# Design review: a minibinder against the minor tail protein

Target, the minor tail protein: MANALYGKARQRFGNGEIDWVDDNVRAVLVDVADYTVAIDSHEFLSDIPSAAQVATTGNLTGKTNVLGVMDLDDFVFASVTGDPSEAIVFFKWTGSAATSPLISYHDTATGLPVTPNGGDVNIVIDSGSNKLFKL

Starting binder: QSHPPPDSPEARARRRALLRNMPAYGQPPNFYVLFIGVPEDEPPVEVPEAVKENSPEGWAEFRRVIAEYRRDKREERAA

Predicted starting complex, target first:
Amino acid sequence: MANALYGKARQRFGNGEIDWVDDNVRAVLVDVADYTVAIDSHEFLSDIPSAAQVATTGNLTGKTNVLGVMDLDDFVFASVTGDPSEAIVFFKWTGSAATSPLISYHDTATGLPVTPNGGDVNIVIDSGSNKLFKL
Amino acid sequence: QSHPPPDSPEARARRRALLRNMPAYGQPPNFYVLFIGVPEDEPPVEVPEAVKENSPEGWAEFRRVIAEYRRDKREERAA
Repeated sequence: MANALYGKARQRFGNGEIDWVDDNVRAVLVDVADYTVAIDSHEFLSDIPSAAQVATTGNLTGKTNVLGVMDLDDFVFASVTGDPSEAIVFFKWTGSAATSPLISYHDTATGLPVTPNGGDVNIVIDSGSNKLFKL
Repeated sequence: QSHPPPDSPEARARRRALLRNMPAYGQPPNFYVLFIGVPEDEPPVEVPEAVKENSPEGWAEFRRVIAEYRRDKREERAA
């Protein structure tokens, strides 16, 4: 699977149900041995088994949307342990995994897969024309 | 041959290209880096041999490039 928006996220963006800049967006580091993405049917954070969720951020900062190009501040998965991880998933946090919509799935990035060693995993967002993703 | 000024668009593009290519050779201890995003155009770069060798000097260079790249982003956002 290449980097992609979840099909349900495309729908939510189109309906004004995700506001990249003002909603709480978080990231989860994913072990794909325990999660096979179904990009057009998976919808909520609860669709990712807990066993696949290696590390999760709090609310991300510095989010911008310029002509549909979504950017944010670099961030960190702190003190990561666990299995090798092959993907990063962004999602809107609503307070419950069952109602937190998935946004984008990234399994193609320089430095993936990552094998945790107890240290920080620093995420650097590309400053090129596409940033994190473009709608 | 001359090099681009440190704050020029050319210099910034080269630092971005370096940062995207460096993680393939190894990571500094306790500072693992993932570079997320797919560049559409990118100048060719030569990754320093110390980085290719995954040496302490290469780790220092890696950290320096990251710091400069983050400075580039802050300055672009402030402009």

None of these binders was made or assayed; all structures and binding outcomes are predictions.

## 1. G37H and R77L

In terms of predicted binding, G37H with R77L was a step backward from the starting binder, which remained the parent. Binder Gly37 had only grazed the target, whereas Arg77 on helix 3 had formed salt bridges with target Asp71 and Asp73. Leucine cannot pair with those charges, a plausible cost, but no reliable pose emerged and neither substitution was tried alone.

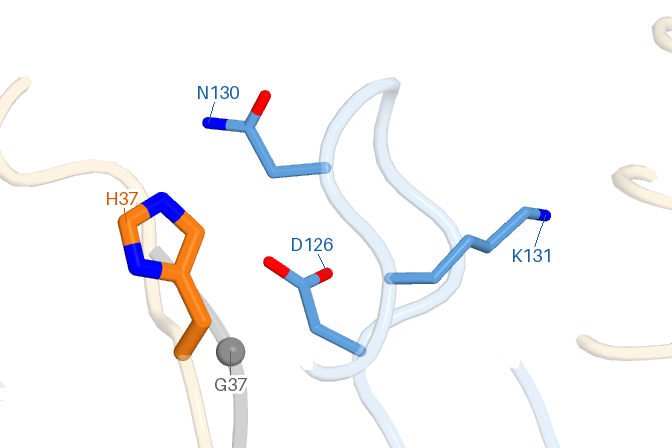
G37H beside target Asp126, Asn130 and Lys131, with the old side chain gray, the new one orange and target residues blue. The close-ups each come from a single predicted structure, whose polar contacts are dashed; the text counts only contacts that most of the models share.

## 2. F35R

There was reason to expect that F35R would weaken binding. On binder strand 1, Phe35 had rested against target Val124 and Asp126 and shared a backbone hydrogen bond with Thr110. The variant could not be placed with confidence. Despite the nearby aspartate, this site may prefer a nonpolar side chain covering the valine.

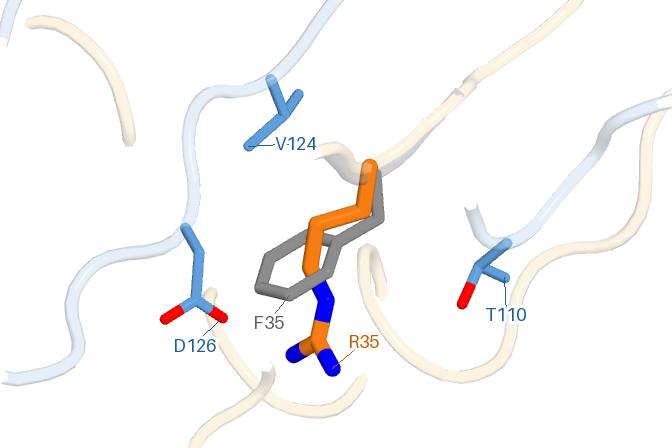
F35R with target Thr110, Val124 and Asp126.

## 3. L34N

In the L34N variant, predicted recognition of the target was poorer. Binder Leu34 had paired its backbone with target Asn122 and Val124 while its side chain lay against Ile88, Gly111, Leu112, Val121 and Ile123. No dependable pose was found, but a polar amide probably suited this hydrophobic patch badly.

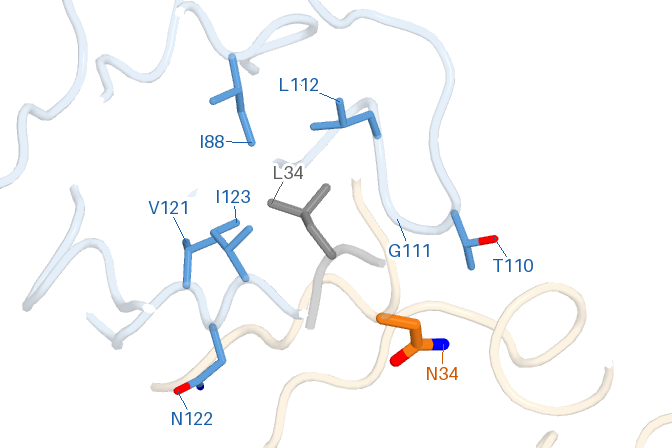
L34N among target Ile88, Leu112, Val121 and Ile123.

## 4. L34W, F35A and E40V

Together, L34W, F35A and E40V weakened predicted affinity and left the pose uncertain. Tryptophan may have crowded the site of binder Leu34, alanine would cover less of target Val124, and valine could not reproduce the side-chain hydrogen bond from the binder's loop residue Glu40 to target Ser129. Their individual costs were unresolved.

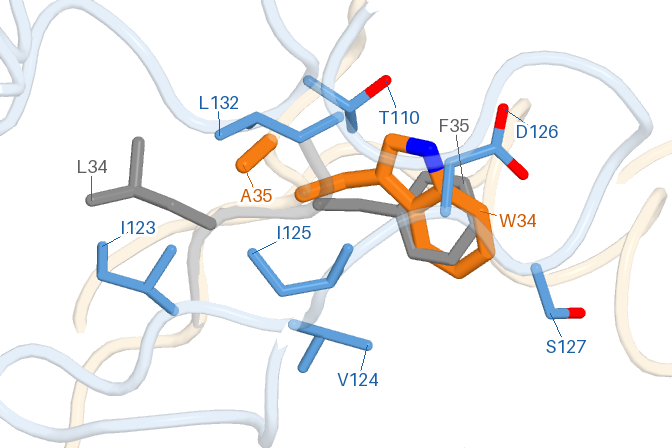
L34W and F35A near target Thr110, Ile123, Val124 and Asp126.

## 5. Y32M, F35M and K73R

For computed binding, Y32M, F35M and K73R were a large improvement, and this design became the parent. Binder Met32 kept the strand pairing and contacted target Val114 and Thr115, giving up tyrosine's hydrogen bonds to the Gly111 and Pro113 backbones. Binder Met35 kept phenylalanine's contacts.

On helix 3, Arg73 retained lysine's salt bridge to target Asp74 and added one to Asp71, although binder Arg70 lost its bridge to Asp74. Arginine's broad charged group may span this acidic patch better, but this design alone could not apportion the gain.

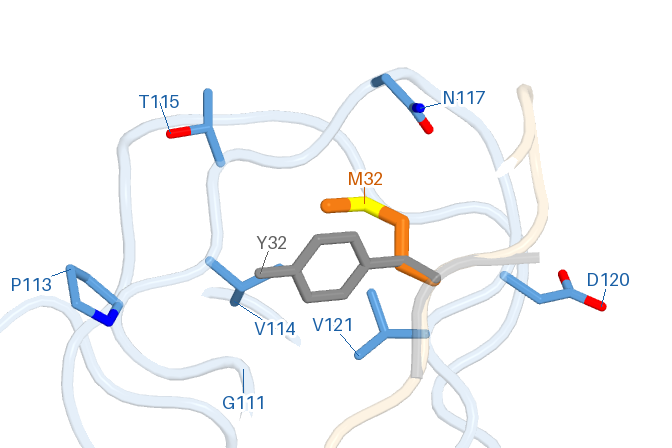
Y32M with target Gly111, Pro113, Val114, Thr115 and Val121.

## 6. L19F

L19F was expected to make binding much weaker and was not kept. On binder helix 1, Leu19 had brushed target Thr110 and Val124. Phenylalanine settled against Thr110, while binder Leu34 lost contact with target Val121 and binder Arg70 lost its hydrogen bond to target Asn122. The bulky ring may have disturbed the fit elsewhere.

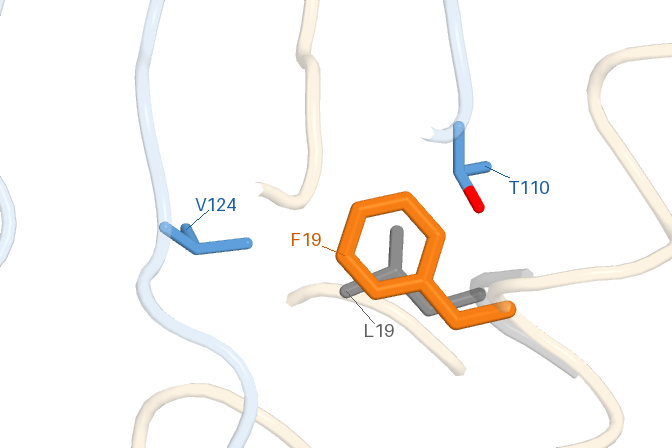
L19F beside target Thr110 and Val124.

## 7. P23I

With P23I, modelled recognition of the target was better, and the substitution was carried forward. Both side chains lay against target Thr110, but other helix 1 residues gained contacts: Arg16 formed a salt bridge with target Asp126, and Arg20 leaned on and hydrogen-bonded to Thr110. Removing proline, which disrupts helical hydrogen bonding, may have seated the helix better.

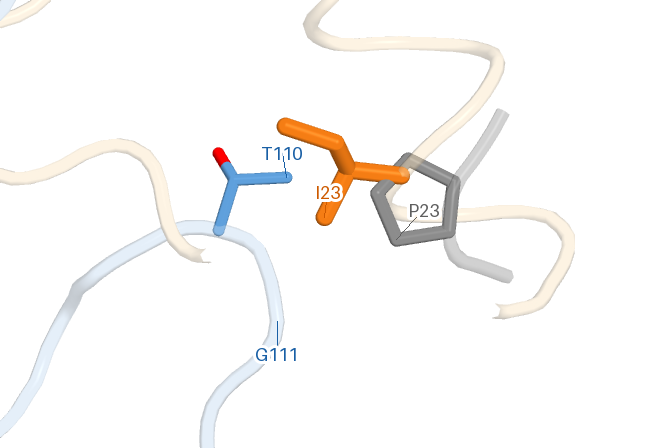
P23I with target Thr110 and Gly111.

## 8. M32N and I66L

The pair M32N and I66L improved predicted affinity and gave the next parent. Binder Asn32 kept methionine's contacts with target Val114 and Val121 and its backbone bonds to Asn122, but no longer packed against Asn117. On helix 3, Leu66 just reached target Val124, where Ile66 had made no lasting contact. These small differences did not reveal which substitution helped, or why.

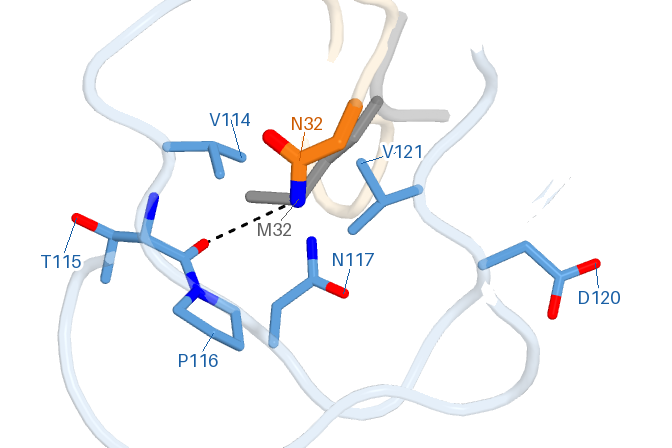
M32N near target Val114, Asn117 and Val121.

## 9. N30V, I36K and P39E

In modelled binding, N30V, I36K and P39E were a long step backward from the parent. Binder Ile36 had nestled among target Ile88, Phe90, His106, Ala109, Ile123, Ile125 and Leu132. Lysine lost that packing and the backbone pairing with target Val124 and Asp126. The loop substitutions gave up only glancing contacts, so a charge at this hydrophobic pocket was the likeliest cause, though it was not isolated.

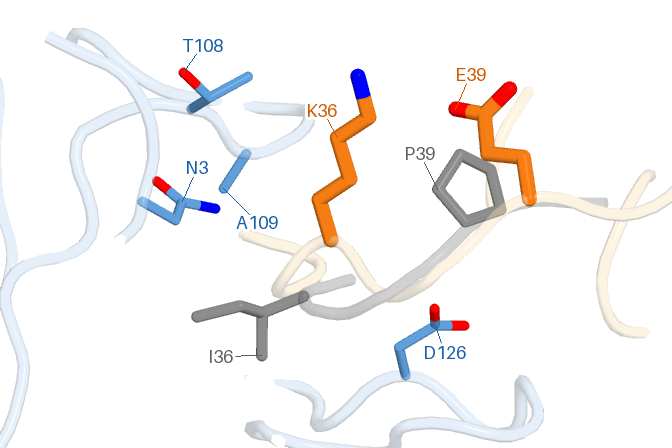
I36K and P39E near target Asn3, Thr108, Ala109 and Asp126, with the old binder laid onto the new pose.

## 10. R16E and V33R

There was reason to expect far weaker binding from R16E with V33R. Binder Arg16 had engaged target Asp126 and Ser127, and binder Val33 had rested on target Val124. No trustworthy pose resulted. Glutamate may have repelled the aspartate, and arginine may have fitted poorly into a small nonpolar contact.

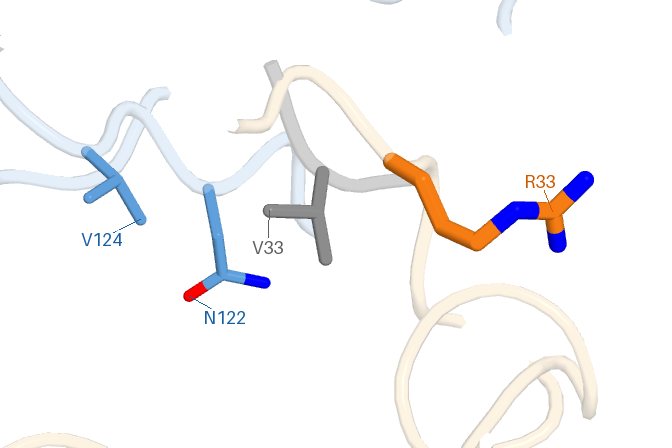
V33R beside target Asn122 and Val124.

## 11. V33L and I36P

In the variant carrying V33L and I36P, predicted recognition was much poorer. The binder shifted, and its Leu33 only skimmed target Thr110 and Val124. Binder Pro36 lay against target Asp126, without isoleucine's pocket contacts or backbone pairing. Proline lacks a backbone NH and probably disrupted the strand, although V33L may have contributed.

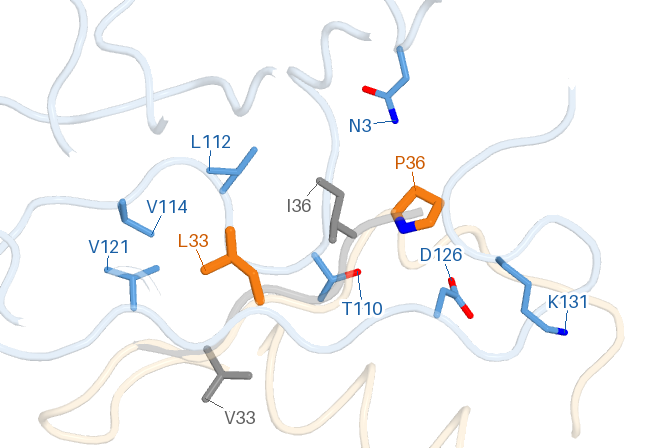
I36P and V33L with target Thr110, Leu112, Val121 and Asp126.

## 12. E76D

E76D left predicted affinity about as it was, and the parent was retained. Glu76 on binder helix 3 had formed a salt bridge with target Lys131, whereas the shorter aspartate made no persistent contact. That bridge apparently contributed little.

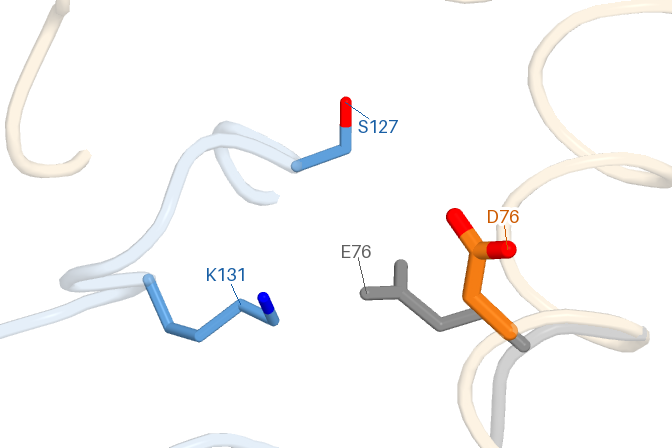
E76D near target Ser127 and Lys131.

## 13. R20L

In terms of computed binding, R20L was a large setback from the parent. Leucine preserved the helix 1 contact with target Thr110 but lost the salt bridge to Asp126, and binder Arg16 also let go of target Ser127. Nonpolar contact alone seemed insufficient here, perhaps because the charge pair helped position the helix.

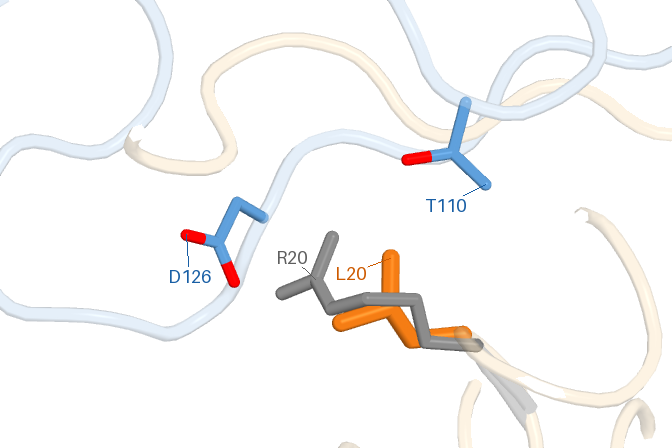
R20L with target Thr110 and Asp126.

## 14. M35F

Restoring phenylalanine through M35F was expected to weaken binding, so methionine stayed. The contacts at this position were unchanged, but binder Arg16 lost its packing against target Ser127, as did binder Ile36 against target Ala109. Flexible methionine may accommodate its neighbors better, which suggests that F35M contributed to the gain in design 5.

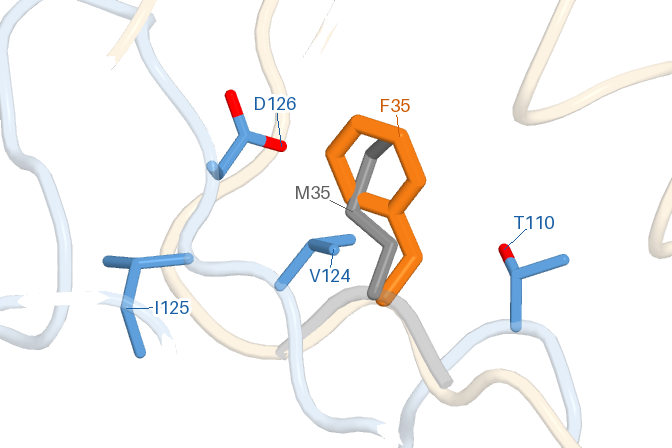
M35F beside target Thr110, Val124, Ile125 and Asp126.

## 15. I23V

In the I23V variant, predicted recognition was intact, and the parent stood. Valine met target Thr110 as isoleucine had, so either branched side chain appeared adequate at this helix 1 position.

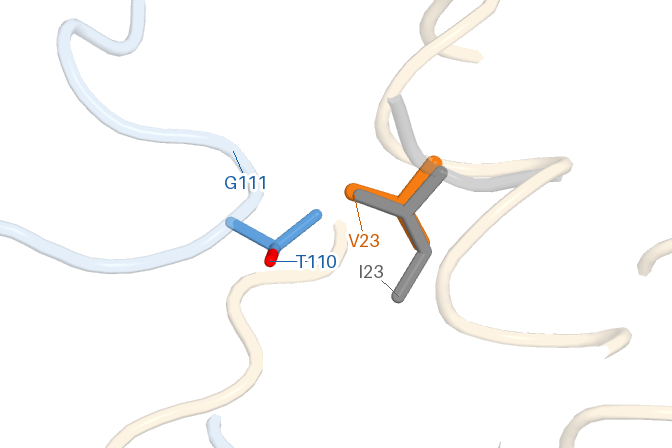
I23V near target Thr110 and Gly111.

## 16. N30Q

N30Q left computed affinity essentially unchanged and was not adopted. The binder's loop residue Asn30 had scarcely reached target Asn117, and glutamine found no stable partner. Binder Phe31 gained a backbone hydrogen bond to target Asn122 as binder Asn32 lost one, possibly an even exchange.

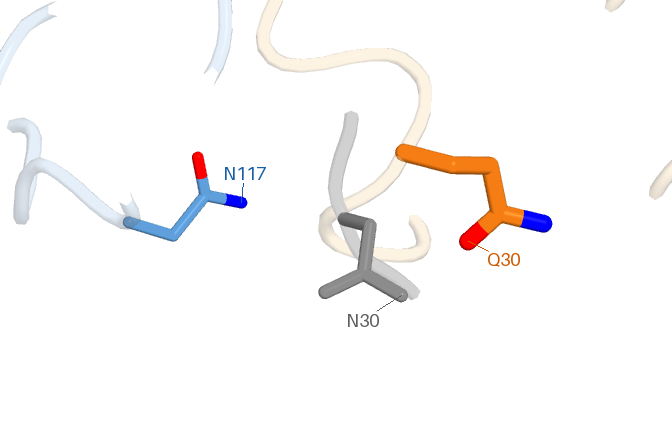
N30Q beside target Asn117.

## 17. L19V

For predicted binding, L19V was neither a gain nor a loss, and leucine was kept. Valine gave up only a faint contact with target Val124. Taken with L19F, this suggested that the position tolerated a smaller side chain far better than an aromatic one.

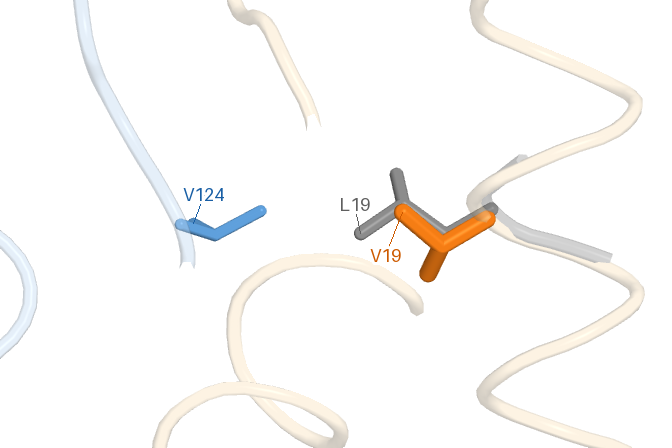
L19V with target Val124.

## 18. I36V, Y69R and R70M

I36V, Y69R and R70M together were expected to make binding much weaker, and no reliable pose was obtained. Valine would fill less of the pocket occupied by binder Ile36. On helix 3, Tyr69 had lain against target Val124 and Ser127 and hydrogen-bonded to the Ile125 and Ser127 backbones, while binder Arg70 had bonded to target Asn122. Disturbing any of these could have mattered.

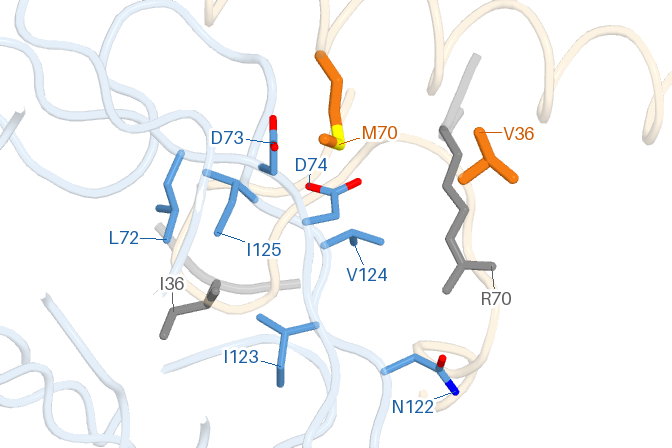
I36V and R70M near target Asp74, Asn122, Ile123 and Ile125, with the variant laid onto the parent's pose.

## What the predictions favor

Design 8 was the best overall. It carried P23I, Y32N, F35M, I66L and K73R, had a confidently modelled interface, and was predicted to bind far better than the starting binder.

Its sequence: QSHPPPDSPEARARRRALLRNMIAYGQPPNFNVLMIGVPEDEPPVEVPEAVKENSPEGWAEFRRVLAEYRRDRREERAA

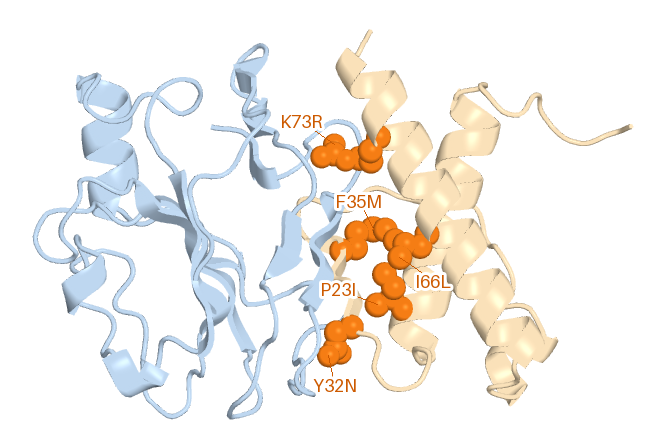
The final complex, with the target pale blue, the binder pale orange and side chains that differ from the start as orange spheres.

The predictions favor a binder strand, residues 32 to 36, that pairs with the backbone of target Asn122, Val124 and Asp126. Its Leu34 and Ile36 supply aliphatic side chains to the target's hydrophobic surface, and methionine is preferred over phenylalanine at 35. Position 32 kept its backbone pairing as tyrosine, methionine or asparagine.

Around that strand, they favor Arg20 facing target Asp126, probably helped by binder Arg16, and isoleucine or valine at 23 against target Thr110. On helix 3, the favored designs carried Tyr69 and set Arg73 and Arg77 against the acidic patch of target Asp71, Asp73 and Asp74, although those binder positions were changed only in combinations.

Binder positions 30 and 76 tolerated conservative substitutions. The predictions argue against asparagine at 34, arginine at 35, phenylalanine at 19, proline at 23 and losing the charge at 20. On the evidence of combined substitutions, they also disfavor lysine or proline at 36.